Biochemist: The target is an antibiotic biosynthesis monooxygenase from Sphingomonadales, possibly just one domain. The site mixes acidic and basic side chains with hydrophobic patches across helices, strands and loops. How does an antibody Fv cover the greasy parts without stranding charges away from water?

The target sequence is: MSALLLITGTIQLPAEKLPEARAAMAEMIRASRAEPGCLHYSYAQDILVPDIIHVTEKWASADALAVHFASDHIVQWRRTWADLGISDRDLTLYEISSHRPT

The starting Fv is: VH: QVHLVQSGSELKKPGASVKVSCKASGYTVYSYPTKWVRQAPGQGLEWMGWIFGLIGALAYAQGFTGRFVFSLDTSVDTAFLEISSLKTEDTGIYYCATRVVNDNVRSYYNNRRKIVWGRGTLVTVSS VL: QSVLTQPPSASGTPGQSVNISCSGSSSKYANLKIYWYQQLPGTAPKLLIYRNDKRPSGVPDRFSGSKSDTSASLAISGLRSEDEADYYCATEDGDIDGLLFGGGTKLTVL

Here is the predicted structure of the unmutated complex.
């Protein structure tokens, strides 16, 4: 199956932990962007609610996303969550039926 | 509208196998993760793992990596838990669950995600 | 479960309030988000509180949650006989995208 996939949503990261978290977040983003099927990967802090981190990912196919979920860098990233206080993963996978510029 | 229908109680002897079914209604079992939870008699809830057909992935919690197998049959929208070489300590209620989301509501004011549980399947293992 | 500790039992009388605690180590627990589940005899768990203190639609406001760095509490005010159940605190486990449950608290309404 070769559907374009979007993942978007949020995780919570205590704002006071962001300086401590930056290196791990950057490595996760860098490694994910290097995956052949990764079309977009970003984390962004919410301006109004600084504990919220917005997550946006685009993947070329379900196979590409499956490789991502099996990757070493996702395992290493997830292992940092308890110490950094990351919680409340609220990500949704969308299968894109169409797209156009606005 | 999301509903999980689990198979009926099972009475088994040690060494046998059992296959618990969890039929999805209101969604496809391929598109959502199915989570499994065990509850032994008089004990708390114990996370077992999950299977997610869309991304071809599954995971087993520690202690469930051997005799426990998750599978899907998308033709009948059913998830399965198979337990082989049954032991008396496998006696318990086995729940399936899935996480659902309602994107038609504002996320700021509502819990748009929840876990929907099946009613559980009692598996009794005794000589 | 290794992370979350609950008292094995609690009791109260109709109309009163009861608190059920859930605690863990400060180095790990402070960063967790706590969920509370009610399990009536012979039924599946039902979510009462998510992310420490938030109620899903349909849960009465007599159920409330709170959390500090070392402890969480489920408060039930206006206690009713139908509140007699097992109550579990839980948290999401990022390593396996699952739930870790406390040992549960059996609430008796006398």

Structural biologist: We can compare mutations, each against the best design so far, which I call the reference. The structures and every shift in binding come from computation, with no measurement to confirm them. H: and L: mark the antibody's heavy and light chains, numbered sequentially along each, and residues without a prefix are the target's.

Biochemist: The first step is L:D97T, in CDR-L3. The aspartate forms a salt bridge with R89.

Structural biologist: Predicted binding is essentially unchanged. Threonine finds no lasting partner, while L:E92 gains a hydrogen bond to the D88 backbone. The salt bridge seems dispensable, perhaps because water competes well for both charges. The starting design remains the reference.

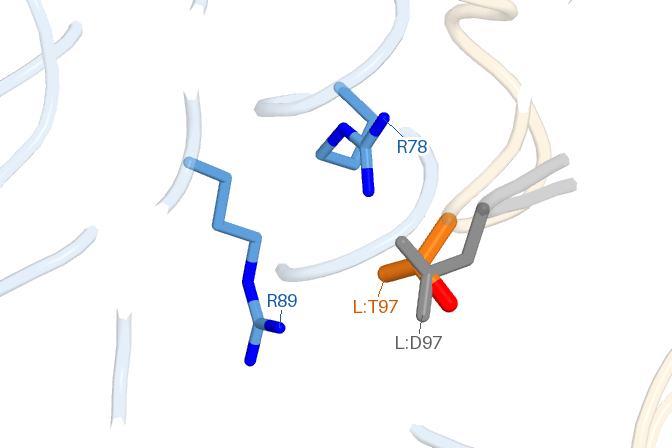
L:D97T is shown near R78 and R89, with the old side chain in gray, the new one in orange and target residues in blue. Here and below, any dashes link polar atoms that lie close in one sampled model; the description keeps to bonds found in a majority of the models.

Biochemist: What about H:L54D? That CDR-H2 leucine rests against L93 on a target strand.

Structural biologist: It is predicted to destabilize the complex severely, so the leucine stays. The variant cannot be placed reliably on the target, which leaves its contacts unknown. Plausibly, a carboxylate is costly to dehydrate against L93, and the nearby E95 may repel it.

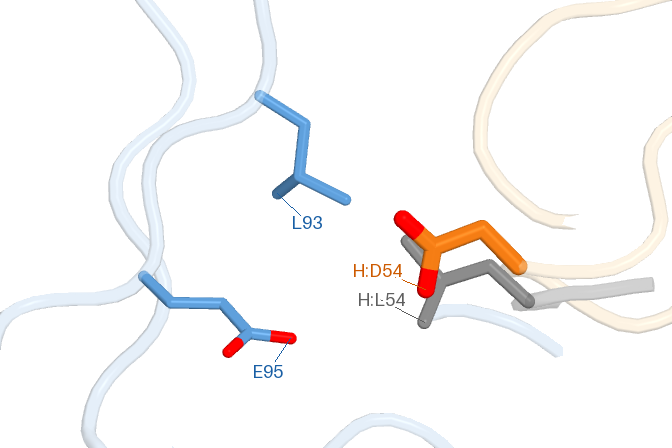
H:L54D is shown with target residues L93 and E95.

Biochemist: In CDR-L1, L:N31 hydrogen-bonds to the A82 backbone and lies against G85. How does L:N31Q fare?

Structural biologist: It ranks about level with the reference and is not kept. The longer amide gives up that hydrogen bond and touches P14 and G85, while L:R51 gains a salt bridge with D90. The gains and the loss may roughly cancel.

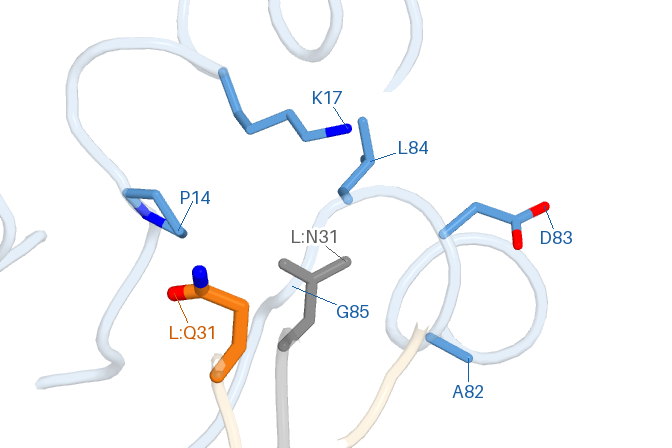
L:N31Q is shown among P14, K17, A82, D83, L84 and G85.

Biochemist: H:F52Y adds a hydroxyl to a CDR-H2 ring that only grazes L93.

Structural biologist: The predicted effect is neutral, and phenylalanine stays. Tyrosine makes the same glancing contact, so the hydroxyl apparently has nothing to offer the target here.

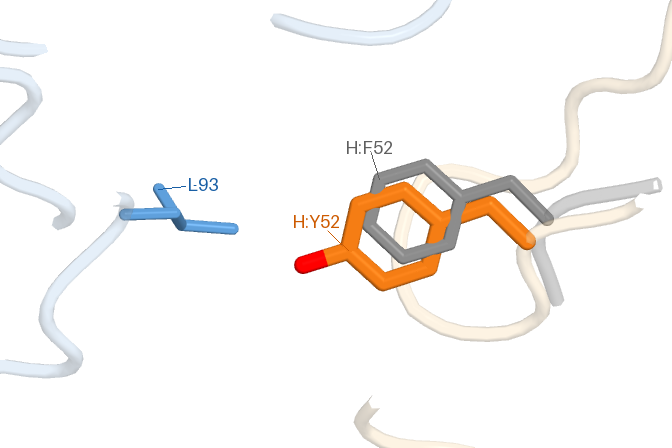
H:F52Y is shown beside L93.

Biochemist: Suppose the asparagine beside A82 and G85 takes on a charge, with L:N31R.

Structural biologist: Predicted binding hardly moves, so the reference stands. Arginine loses the backbone hydrogen bond and lies against G85 and K17, where like-charge repulsion may offset the added contact. With both glutamine and arginine tolerated, the asparagine's hydrogen bond looks optional.

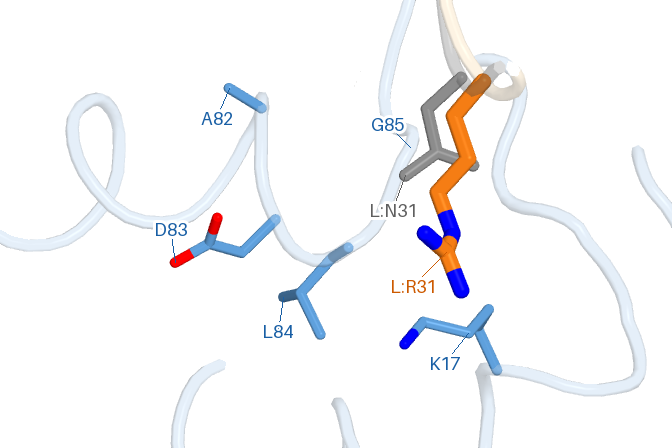
L:N31R is shown with K17, A82, D83, L84 and G85.

Biochemist: In the same loop, L:K28 leans on A82. What does L:K28V do?

Structural biologist: That mutation is predicted to diminish binding and is dropped. No trustworthy bound arrangement emerges, so any reason is tentative. A short, branched valine may fail to reach the helix, and it removes a positive charge near D83.

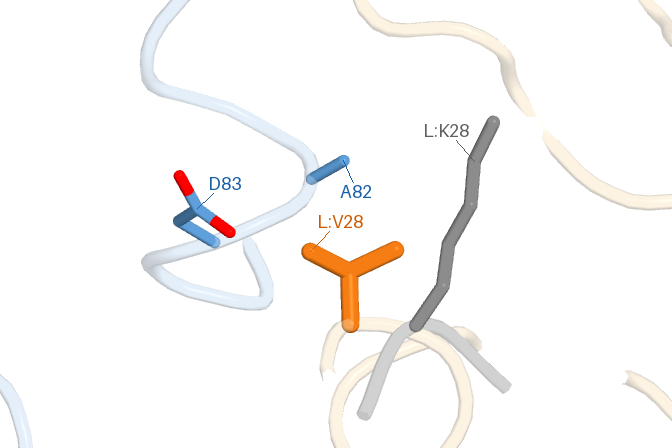
L:K28V is shown near A82 and D83.

Biochemist: Then L:K33Y. This lysine hydrogen-bonds to Q12, and it both presses against D88 and forms a salt bridge with it.

Structural biologist: The two designs rank about equally, and lysine is retained. Tyrosine preserves the hydrogen bond to Q12 and lays its ring against Q12 and D88, while L:R51 also bonds to Q12. Those contacts probably make up for the missing charge pair.

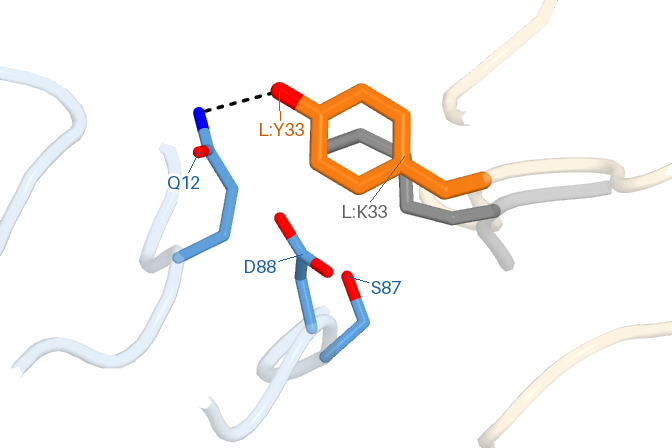
L:K33Y is shown with Q12, S87 and D88.

Biochemist: In CDR-L3, L:G94 makes a backbone hydrogen bond to R78. What happens with L:G94A?

Structural biologist: It is predicted to boost binding greatly, and it becomes the reference. The hydrogen bond survives, and the new methyl group nestles against R78 and W81. It likely fills a small gap beside the indole, and alanine may also restrict the loop's flexibility. L:E92 bonds to the D88 backbone too, but that also occurs in neutral variants, so it is unlikely to explain the gain.

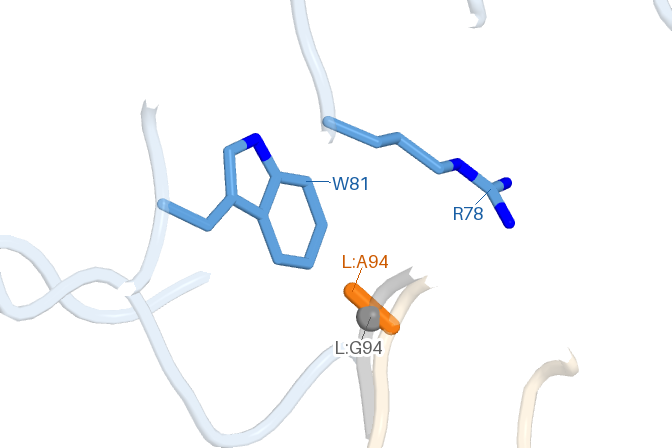
L:G94A is shown against R78 and W81.

Biochemist: H:R113K keeps the charge in CDR-H3. In our new reference, the arginine lies against D90, forms a salt bridge with it, and hydrogen-bonds to T92 and the L91 backbone.

Structural biologist: Predicted binding is reduced, so arginine stays. Lysine keeps the D90 and L91 interactions but misses T92. Elsewhere H:Y109 picks up I52, but the hydrogen bonds from H:D103 to Y94 and from L:K33 to Q12 disappear. I infer that the broad guanidinium links neighboring strand residues in a way an ammonium group cannot.

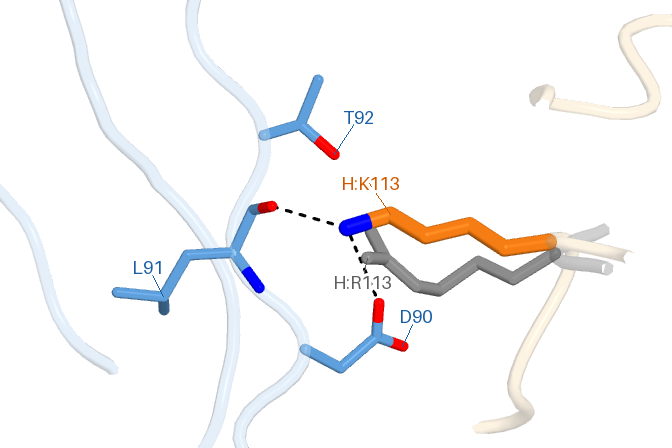
H:R113K is shown alongside D90, L91 and T92.

Biochemist: Also in CDR-H3, H:V101 just brushes T92. How about H:V101P?

Structural biologist: It ranks lower and is discarded. Proline has no persistent target contact, H:D103 loses its hydrogen bond to Y94, and L:K33 loses its polar links to Q12 and D88. Proline restricts the backbone and lacks an amide hydrogen, so it may reshape the loop and displace other residues.

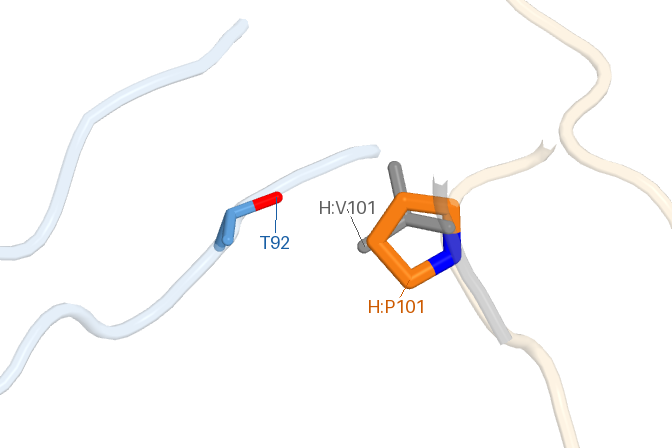
H:V101P is shown near T92.

Biochemist: L:D95L changes a CDR-L3 aspartate that has no regular contact with the target.

Structural biologist: The predicted effect is positive, and the reference now carries it along with L:G94A. Leucine settles against V75 and R79 on the helix, and H:R113 gains a hydrogen bond to the R89 backbone. An unpaired charge gives way to a side chain that can probably bury valine and the aliphatic stretch of arginine.

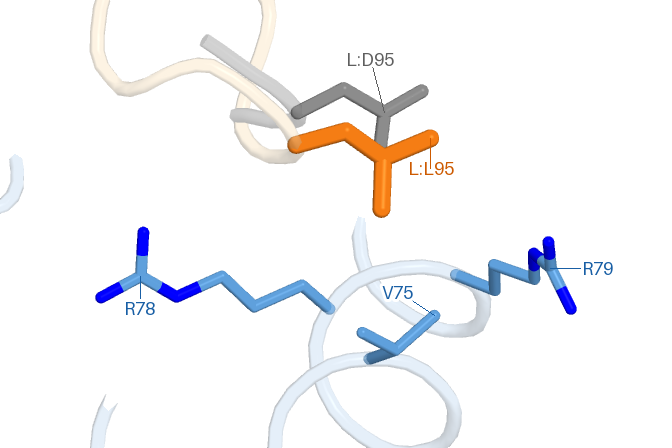
L:D95L is shown with V75, R78 and R79.

Biochemist: And L:E92L? The glutamate touches S87 and hydrogen-bonds to the D88 backbone, while sitting near the D88 carboxylate.

Structural biologist: This is predicted to stabilize the complex, and it joins the reference. Leucine lies against W81, L:Y35 takes over the bond to the D88 backbone, and L:R51 reaches Q12, although L:L95 slips off R79. Relief of repulsion and nonpolar contact with the indole could both contribute, and this step cannot separate them.

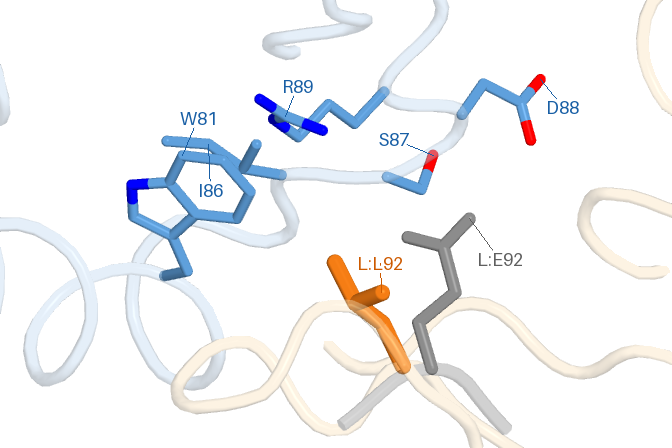
L:E92L is shown among W81, I86, S87, D88 and R89.

Biochemist: In CDR-H1, H:Y30 makes no sustained contact with the target. What does H:Y30K give?

Structural biologist: Predicted binding is about the same, and we keep tyrosine. Lysine doesn't engage the target either, presumably because the position is too far away. H:R112 adds some contact with D90, to no evident benefit.

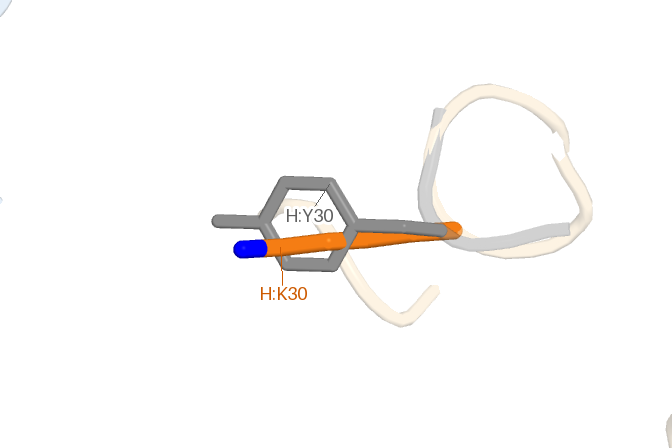
H:Y30K is shown with no target residue near enough to draw.

Biochemist: H:W50M replaces a CDR-H2 tryptophan that only skims F69.

Structural biologist: Here the predicted effect is negative, so tryptophan remains. Methionine makes no stable target contact. Although L:Y35 gains contact with D88, H:R112 loses its salt bridge with D90, and H:R99 ends up near the like-charged R89. The large ring may brace the surrounding loops, which would make it matter more than its slight contact suggests.

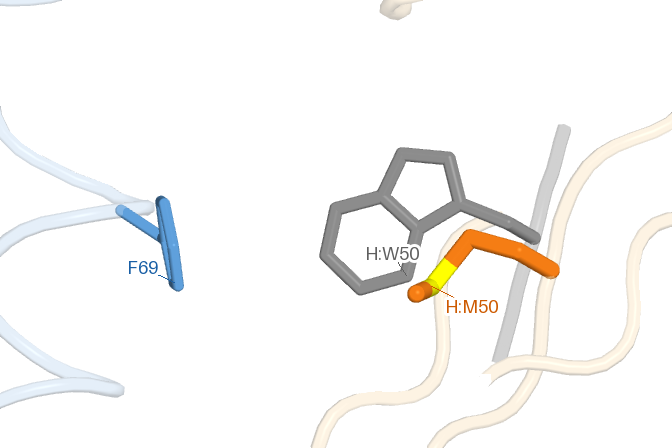
H:W50M is shown near F69.

Biochemist: What of H:L58T, where the CDR-H2 leucine has no consistent target partner?

Structural biologist: It ranks much like the reference and is not adopted. Threonine also stays clear of the target, so the interface probably has little stake in this side chain.

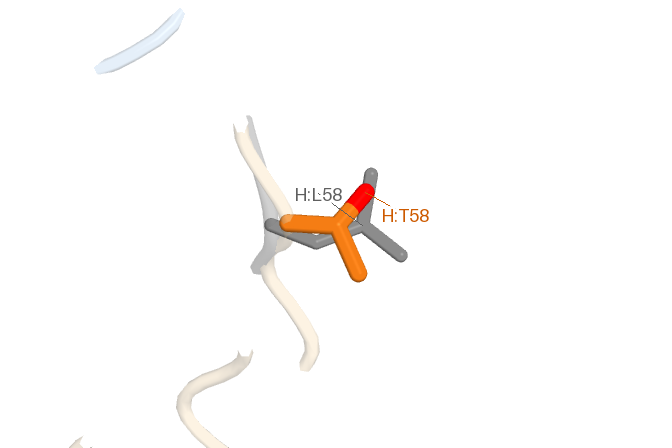
H:L58T is shown with no target residue within drawing range.

Biochemist: Which design comes out best overall?

Structural biologist: The one with L:E92L, L:G94A and L:D95L, all in CDR-L3. It ranks far higher than the start, and its interface is predicted with confidence.

Its sequence is: VH: QVHLVQSGSELKKPGASVKVSCKASGYTVYSYPTKWVRQAPGQGLEWMGWIFGLIGALAYAQGFTGRFVFSLDTSVDTAFLEISSLKTEDTGIYYCATRVVNDNVRSYYNNRRKIVWGRGTLVTVSS VL: QSVLTQPPSASGTPGQSVNISCSGSSSKYANLKIYWYQQLPGTAPKLLIYRNDKRPSGVPDRFSGSKSDTSASLAISGLRSEDEADYYCATLDALIDGLLFGGGTKLTVL

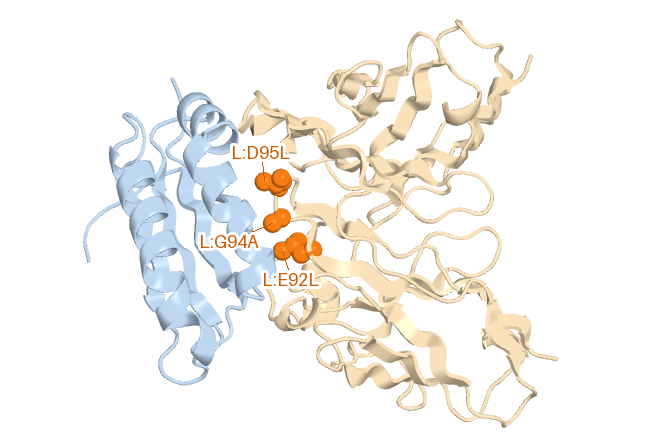
The whole final complex is shown with the target in pale blue, the binder in pale orange and side chains that differ from the start as orange spheres.

Biochemist: So what does this target want from a binder?

Structural biologist: The predictions favor nonpolar side chains facing the helix that carries V75, R78 and W81. That means alanine at L:94, with its backbone hydrogen bond to R78 intact, leucine at L:92 against W81, and leucine at L:95 against V75. CDR-H2 supplies another hydrophobic patch, where leucine at H:54 is strongly preferred to aspartate. H:F52 covers L93, and H:I55, which no step varies, covers A62, L65 and F69.

Around the acidic D88 and D90, the modelled interface uses positive charges and hydrogen-bond donors. H:R99 and H:R112 pair with D90, L:R51 and L:Y35 engage D88, and arginine is favored over lysine at H:113. The substitutions tried at L:31, L:33, L:97, H:30, H:52 and H:58 make little predicted difference.

The predictions argue against carboxylates that face hydrophobic surface or crowd the target's own acids, and against trading L:K28 for valine. They also disfavor proline at H:101 and methionine at H:50, where residues with little direct contact may hold the binding loops in shape.